# Designing an antibody Fv against a Paenibacillus SLH domain-containing protein

Target sequence: MNDPITREQLVVMLMRAADIPAGGETITFTDQGNISSWAREAVDALSGQGIILGDPDGSFQPQKAATRAEAAVTFVRTLEKVKLVQSDM

Starting Fv: VH: QVQLVQSGAEVKKPGASVKVSCKASGYTFTSYSISWVRQAPGQGLEWMGWIIPKYGLTSYNQKLQGRVTMTTDTSTSTAYMELRSLRSDDTAVYYCARENITGDMNFAYWGQGTLVTVSS VL: DIVMTQSPDSLAVSLGERATINCKSSQSLSFWLSPGNPLTWYQQKPGQPPKLLIYWASTRASGVPDRFSGSGSGTDFTLTISSLQAEDVAVYYCQSEYNFIPTFGQGTKLEIK

The two are predicted to dock like this:
Amino acid sequence: MNDPITREQLVVMLMRAADIPAGGETITFTDQGNISSWAREAVDALSGQGIILGDPDGSFQPQKAATRAEAAVTFVRTLEKVKLVQSDM
Amino acid sequence: QVQLVQSGAEVKKPGASVKVSCKASGYTFTSYSISWVRQAPGQGLEWMGWIIPKYGLTSYNQKLQGRVTMTTDTSTSTAYMELRSLRSDDTAVYYCARENITGDMNFAYWGQGTLVTVSS
Amino acid sequence: DIVMTQSPDSLAVSLGERATINCKSSQSLSFWLSPGNPLTWYQQKPGQPPKLLIYWASTRASGVPDRFSGSGSGTDFTLTISSLQAEDVAVYYCQSEYNFIPTFGQGTKLEIK
Repeated sequence: MNDPITREQLVVMLMRAADIPAGGETITFTDQGNISSWAREAVDALSGQGIILGDPDGSFQPQKAATRAEAAVTFVRTLEKVKLVQSDM
Repeated sequence: QVQLVQSGAEVKKPGASVKVSCKASGYTFTSYSISWVRQAPGQGLEWMGWIIPKYGLTSYNQKLQGRVTMTTDTSTSTAYMELRSLRSDDTAVYYCARENITGDMNFAYWGQGTLVTVSS
Repeated sequence: DIVMTQSPDSLAVSLGERATINCKSSQSLSFWLSPGNPLTWYQQKPGQPPKLLIYWASTRASGVPDRFSGSGSGTDFTLTISSLQAEDVAVYYCQSEYNFIPTFGQGTKLEIK
């Protein structure tokens, strides 16, 4: 918990917390090869669900870090959105 | 139907604090965040912060320099905003607002507003 | 910090005519997580709280008349009222959301000419 959290780490945490199904049409990012093998399934799943949009230049930036506080806000608010999509009312 | 009912108008002196309440009804209080937005007379809207009641997580406008605290009481479905060390330029109508869709900052539901006047 | 700039600051439009209000953000509103177009429009009449008109740049809120429409993406957004009516006299605000921080534009005052 002393270290910053990377984008790909956050995505794995989101997939686990929200139980997101695999599938959908994934996005191939300009830096696809930089995504760690252990994160690739989660990145594909969330992009296939339209949750990961990437940056305007088409990159994902898997190693981009956020402070613990920033990551907590991002995680909580994104999880709320994912749960809303899954409940689809 | 969703309703947000705020506490009544307040008159304060500089240096004092004010705590505005926002009683929510018509929805599951813990499922949506509450934002506070203020509007000085004749001026535009200024976002003050939000709180997620389910987690007690907050985010505040840095321009308020740590003078604001937002809390909730889930047993009464009430949100509170406290502004400390009041200055004359804090004179404004203070609104609570609820997001339209969980996690989005498009505010579909607003309280009626609470006028806070700070005068010497 | 994001700055939202509306233009014009005020305008007067004849009844039945088209009103156009622009909103520009100081940087792209894209966030690497959804939603893709987090731009919102509000209408505010004197003594009232703001009323949600358009969210996600172009989606009309419930109960908002068809004459209101929104468009744009990236940094440039537009609110259009296709046939102005007397009850449309108000101040209009755009609002961005970026990294979960909302920012309002300065407002545009719309009057009947």

The site combines helical residues, including L10, L14 and much of A72–L84, with a loop at G50–D55. Binder residues are marked VH or VL and numbered sequentially along each chain; unmarked residues are the target's.

Every structure and binding outcome here comes from computation rather than experiment. Each round modifies the reference, the best design so far, which changes only where stated.

## CDR-L1 and the heavy-chain loops

Round 1 combines VH S31->N (CDR-H1), VH Y55->G (CDR-H2) and VL S34->T (CDR-L1), and is predicted to be very harmful. In the reference, VH S31 has no stable contact, VH Y55 rests against V76, and VL S34 hydrogen-bonds to I51 and K81. Glycine removes an aromatic contact, but the variant has no reliable pose to confirm a cause.

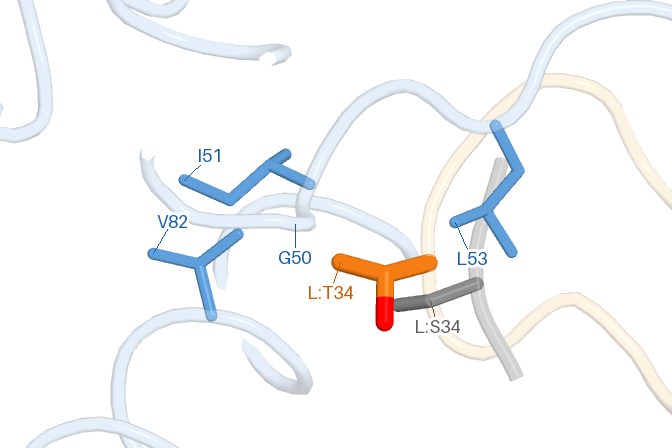
VL S34->T near G50, I51, L53 and V82, with the old side chain gray, the new one orange and target residues blue. In every panel, a dashed line is a polar contact in that particular model; the discussion ignores those that don't recur across predictions.

In round 2, VH L57->I (CDR-H2) and VH G103->Y (CDR-H3) are predicted to impair binding. VH L57 covers V73 and V76, while VH G103 grazes R77 and K81. The variant's placement is uncertain; a ring may not fit where glycine sat.

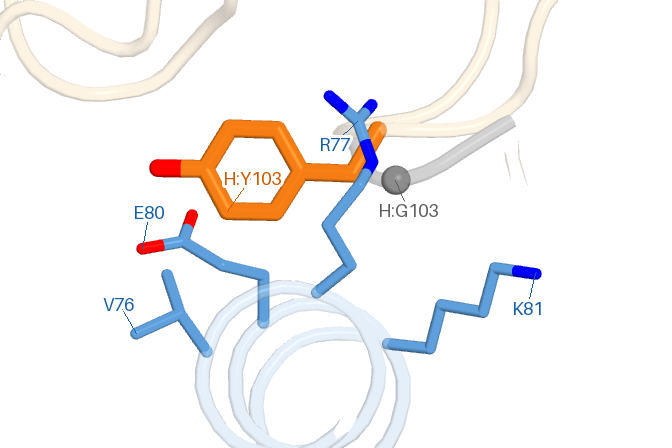
VH G103->Y overlaid on the reference pose, near R77, E80 and K81.

Round 3 makes VL W32->N and VL L33->K in CDR-L1, plus VL F100->Q in CDR-L3, and is predicted to impair binding severely. VL W32 nestles among R7, L10, V11, I52, G54 and F60; VL L33 meets I51, I52 and T78; VL F100 meets V73, T74 and R77. No dependable pose emerges, plausibly because polar groups replace three hydrophobic anchors.

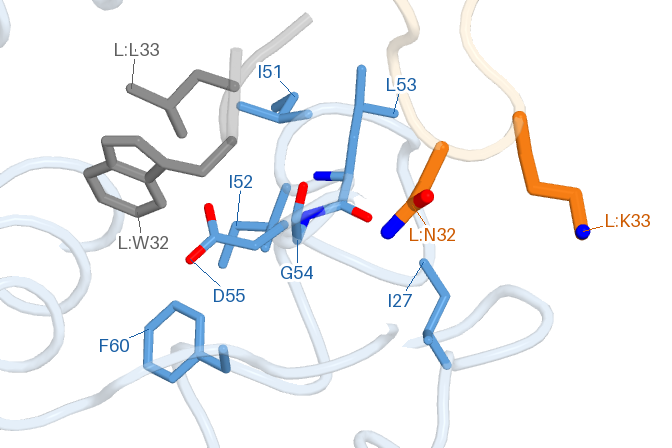
VL W32->N and VL L33->K overlaid on the reference pose, near I51, I52 and F60.

Round 4, with VH K54->Y (CDR-H2), VH E99->M (CDR-H3) and VL L33->Y, is predicted to be very harmful. VH K54 has no lasting contact, but methionine cannot reproduce the salt bridge from VH E99 to R77, and tyrosine may crowd I51 and I52. The pose is too uncertain to tell.

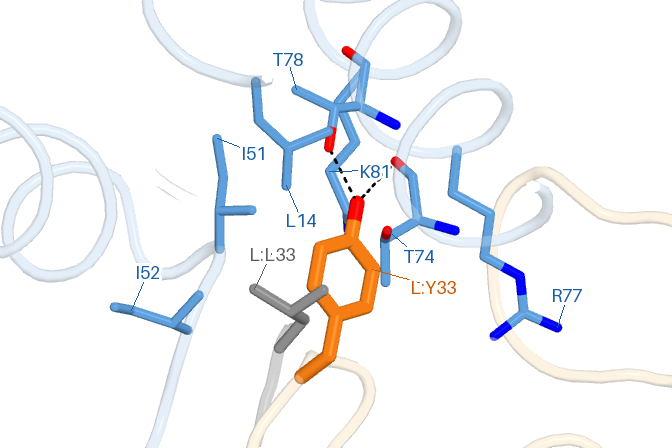
VL L33->Y near L14, I51, I52 and T78.

## Around R77

Round 5 introduces VH S33->W (CDR-H1), VH I52->Q (CDR-H2) and VL F100->W, which together are predicted to be harmless, with no clear gain. VH W33 trades serine's hydrogen bond to R77 for one to E80 and lies against V76 and R77. VH Q52 loses contact with R77, while VL W100 keeps V73 and R77 and exchanges T74 for K81. Gains and losses may cancel.

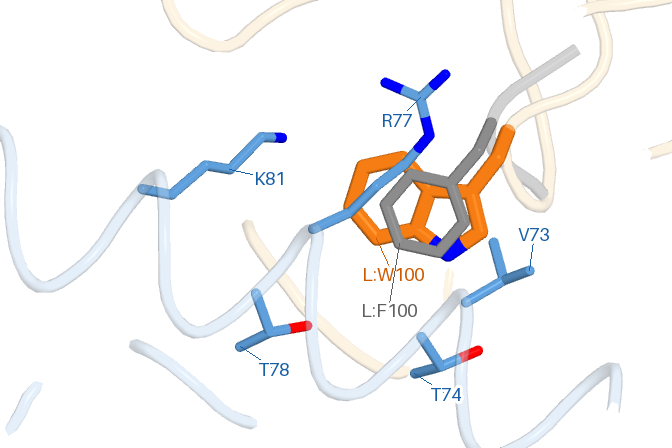
VL F100->W near V73, R77 and K81.

Round 6 pairs VH I52->V with VL S28->H (CDR-L1) and is predicted to be harmful. Valine still touches R77, and histidine, like serine, only brushes P56. Those contacts explain little, though the loss of the backbone hydrogen bond between VL S34 and I51 may matter.

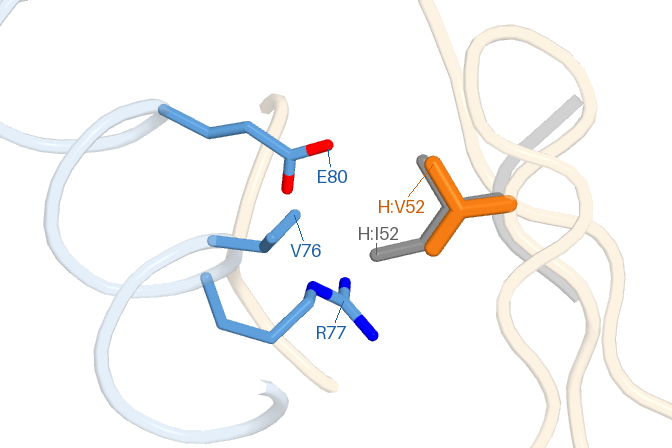
VH I52->V near V76, R77 and E80.

## The I51 loop and the E80–D88 stretch

In round 7, VL L33->I and VL S34->T are predicted to improve binding greatly, and both enter the reference. Isoleucine keeps leucine's partners: I51, I52 and T78. Threonine retains the backbone bond to I51 but now leans on T78 and K81, while VL P35 takes over contact with I51 and L53. The two β-branched residues may seat the loop better. Threonine was also in round 1, so its value may depend on the accompanying substitutions.

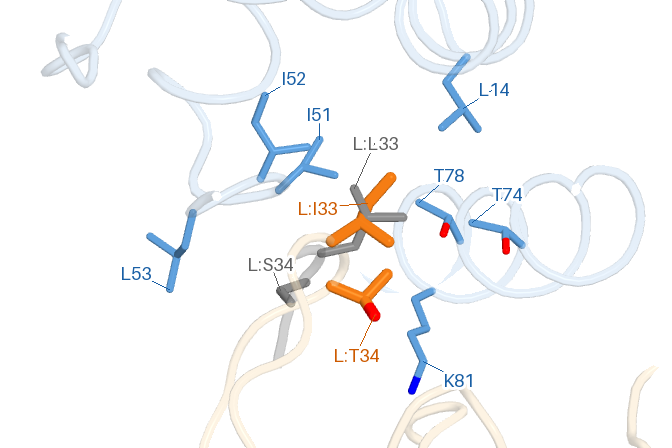
VL L33->I and VL S34->T near I51, I52, T78 and K81.

Round 8 brings VH S31->N, VH S33->N and VH I101->R (CDR-H3). It is predicted to be helpful, and all three carry forward. VH N31 remains without a partner, and VH N33 hydrogen-bonds to E80 instead of R77. Where isoleucine skimmed L84, arginine lies against it, hydrogen-bonds to S87 and forms a salt bridge with D88. That reach may outweigh the lost bridge from VH D104 to K81.

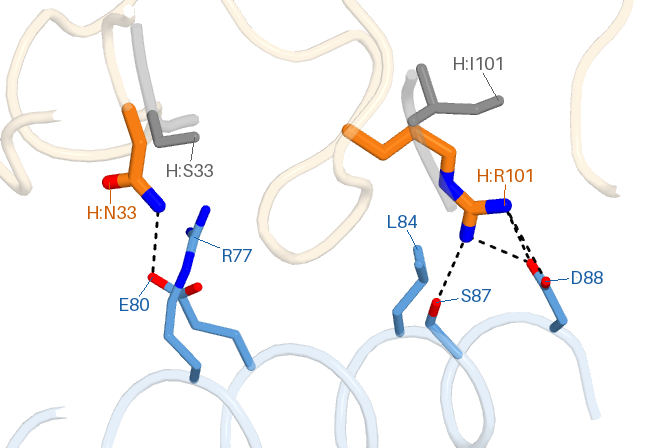
VH I101->R and VH S33->N near E80, L84, S87 and D88.

VH I52->N and VL T34->Y, in round 9, are predicted to impair binding sharply. Asparagine gives up the contact that isoleucine now makes with V76. Tyrosine keeps the I51 backbone bond and touches K81, but loses T78. With VH L57 also leaving V73, thinner nonpolar packing is a likely cause.

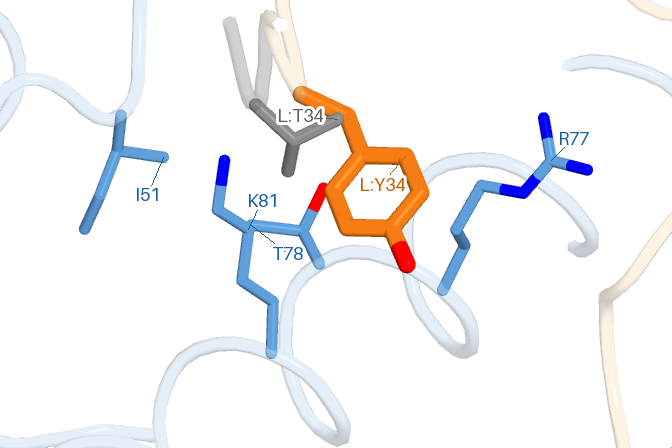
VL T34->Y near I51, T78 and K81.

Round 10 tries VH Y55->S and VH R101->S and is predicted to be harmful. Neither serine holds a contact, so tyrosine's grip on V76 disappears along with arginine's links to L84, S87 and D88. Both replacements are probably too short.

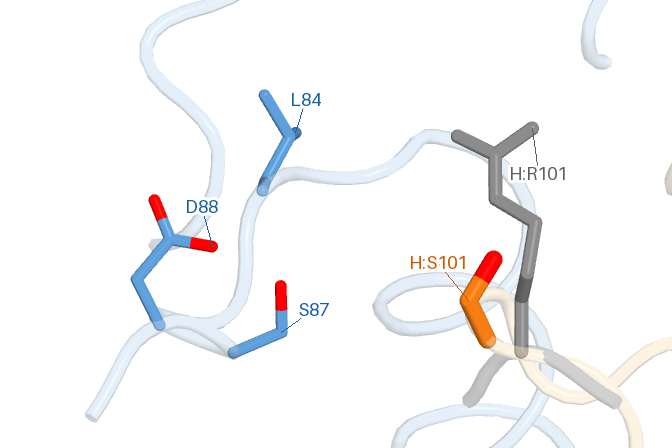
VH R101->S near L84, S87 and D88.

For round 11, VH D104->S and VH A108->D, both in CDR-H3, are predicted to improve binding, and the pair joins the reference. Aspartate at VH 104 touched L84, whereas serine just grazes K81; VH 108 has no stable contact before or after. The contacts do not explain the gain, especially as VH R101 loses its bridge to D88.

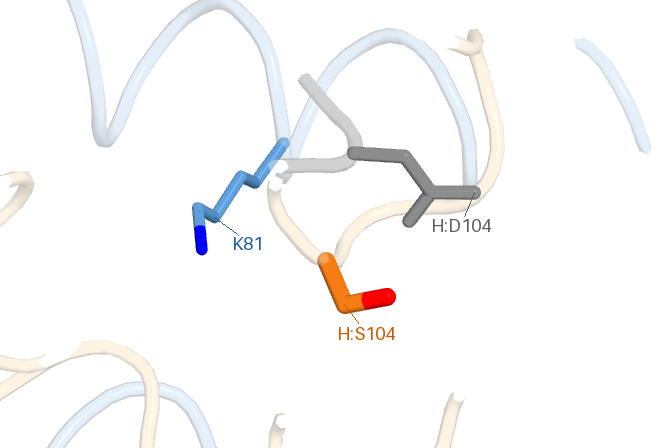
VH D104->S near K81, with the old binder overlaid on the new pose.

## The hydrophobic patch and its neighbours

Round 12 combines VH T102->S (CDR-H3), VH G103->E and VL I33->E, and is predicted to be highly harmful. In the reference, VH T102 brushes L84 and the VH G103 backbone hydrogen-bonds to K81. The variant cannot be placed reliably. Burying a carboxylate against I51 and I52 is probably costly, and replacing glycine may distort CDR-H3.

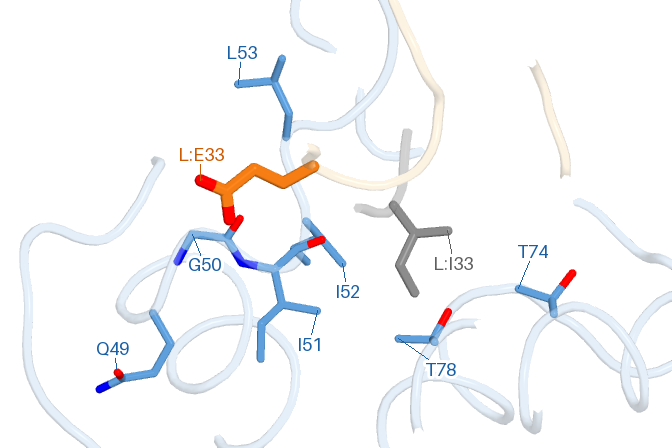
VL I33->E overlaid on the reference pose, near I51, I52 and T78.

Round 13 makes VH M105->F (CDR-H3), VL W32->F and VL T34->I, and is predicted to impair binding badly. VH 105 remains peripheral to R77. VL F32 touches L10, L14, I52 and T74 but lacks tryptophan's backbone bonds to L53 and G54. VL I34 loses the I51 bond and shifts toward V82 and V85. CDR-L1 appears to slip out of register despite staying hydrophobic.

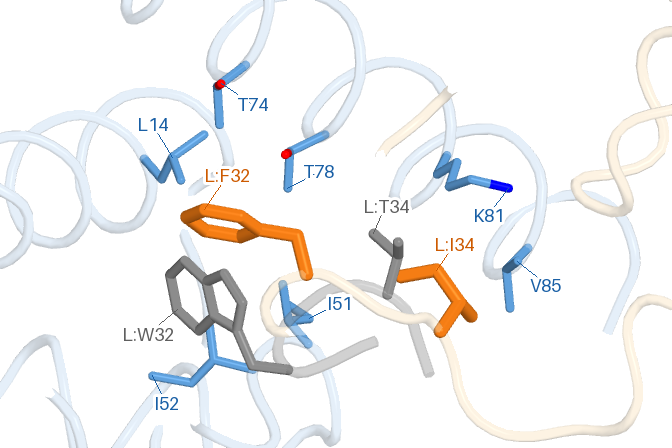
VL W32->F and VL T34->I near L14, I52, K81 and V85, with the old binder overlaid on the new pose.

In round 14, VH E99->R with the CDR-L3 substitutions VL N99->T and VL F100->I is predicted to be very harmful. VL N99 only skims T74, but the charge reversal would set arginine against R77, and isoleucine lacks the ring spanning V73 to K81. Without a trustworthy pose, these remain conjectures.

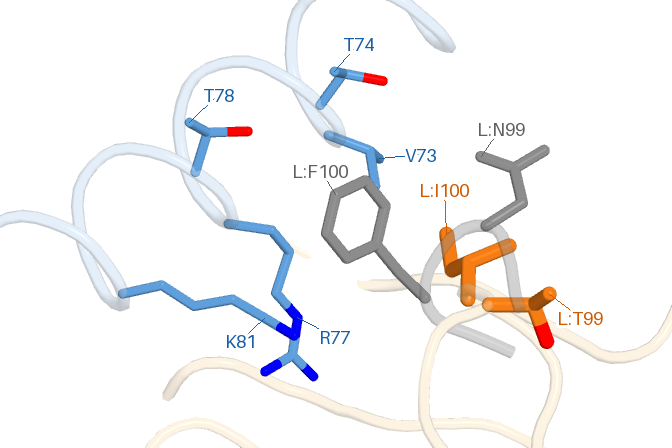
VL F100->I and VL N99->T overlaid on the reference pose, near V73, T74 and R77.

Round 15, VH W50->Q (CDR-H2) plus VL I33->W, is predicted to impair binding greatly. VH W50 covered V73 and R77; glutamine hydrogen-bonds to R77 but leaves V73. VL W33 gains L10, L14 and T74, yet loses I51, and the VL T34 backbone bond to I51 goes too. The extra bulk may displace the loop.

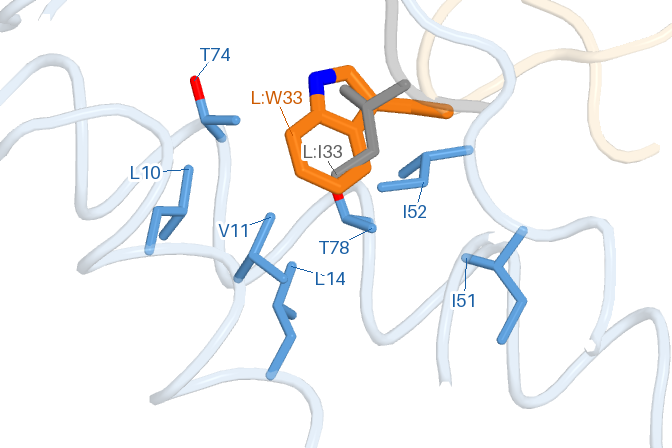
VL I33->W near L10, L14, I52 and T74.

## The V73–K81 helix face

Round 16 introduces VH L57->Y, VL T34->E and VL F100->H, together predicted to be very harmful. Tyrosine exchanges V73 and V76 for A72. Glutamate keeps threonine's contacts, while histidine adds a hydrogen bond to T74 but loses K81. VH N33 also loses its bond to E80. Poorer hydrophobic coverage of the helix may contribute.

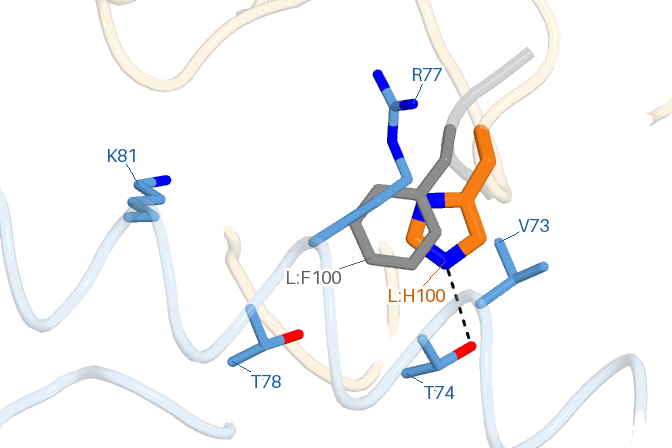
VL F100->H near V73, T74, R77 and K81.

Binding is predicted to be strongly impaired in round 17 by VH E99->L, VH G103->D and VL F100->R. No pose is convincing. Leucine cannot form the R77 salt bridge, aspartate may disturb the backbone bond to K81, and arginine brings positive charge toward both.

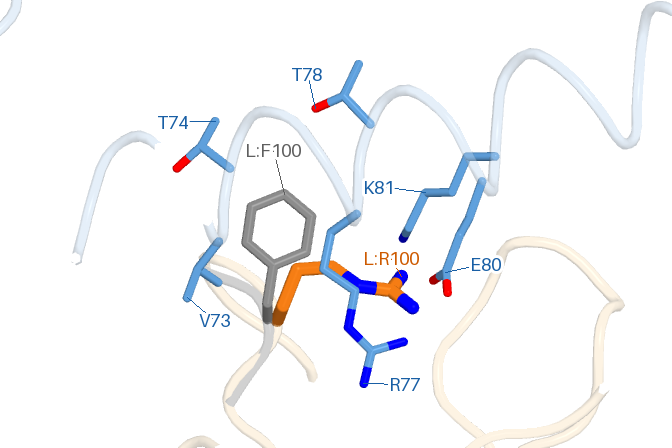
VL F100->R overlaid on the reference pose, near R77, E80 and K81.

Round 18 combines VH L57->I, VH G103->Y and VL F100->L, and is predicted to be severely harmful. As in round 2, which shares the VH pair, the pose is unresolved. Tyrosine may crowd K81, and leucine may cover the helix less well than phenylalanine.

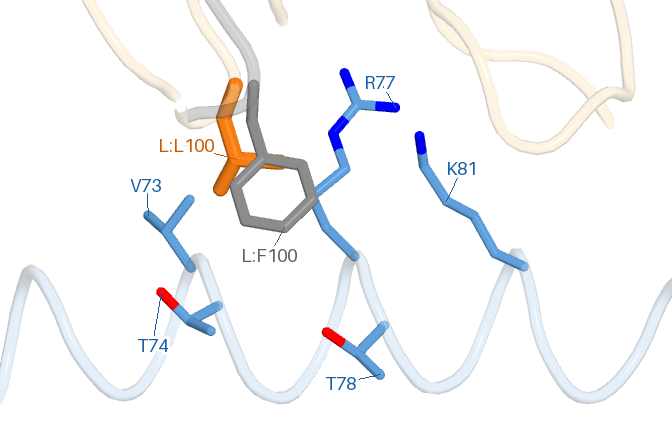
VL F100->L overlaid on the reference pose, near V73, R77 and K81.

## The resulting Fv

The best design comes from round 11 and carries VH S31->N, S33->N, I101->R, D104->S and A108->D, with VL L33->I and S34->T. Its interface is modelled confidently, and it is predicted to bind far better than the starting Fv.

Final Fv: VH: QVQLVQSGAEVKKPGASVKVSCKASGYTFTNYNISWVRQAPGQGLEWMGWIIPKYGLTSYNQKLQGRVTMTTDTSTSTAYMELRSLRSDDTAVYYCARENRTGSMNFDYWGQGTLVTVSS VL: DIVMTQSPDSLAVSLGERATINCKSSQSLSFWITPGNPLTWYQQKPGQPPKLLIYWASTRASGVPDRFSGSGSGTDFTLTISSLQAEDVAVYYCQSEYNFIPTFGQGTKLEIK

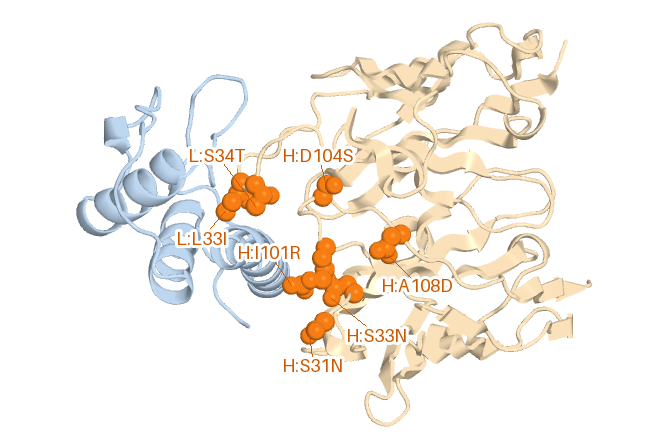
The whole final complex, with the target pale blue, the binder pale orange and side chains that differ from the start as orange spheres.

## What the target wants

Substitutions were made in groups, so individual preferences are inferred. In CDR-L1, the predictions favor tryptophan at VL 32 against L10, V11, I52 and F60, isoleucine at VL 33, and threonine at VL 34, with backbone bonds to I51, L53 and G54 intact.

On the helix, they favor hydrophobic cover of V73 and V76 from VH W50, Y55 and L57, plus a large nonpolar ring at VL 100, where tryptophan was tolerated in one combination. R77 pairs with VH E99, K81 with VL E97 and the VH G103 backbone, and E80 with a hydrogen-bond donor at VH 33. The long side chain of VH R101 reaches L84.

The predictions argue against combinations that put charge or aromatic bulk at VL 33, shrink VL W32 or VH Y55, remove the acid at VH 99, or add a side chain at VH 103.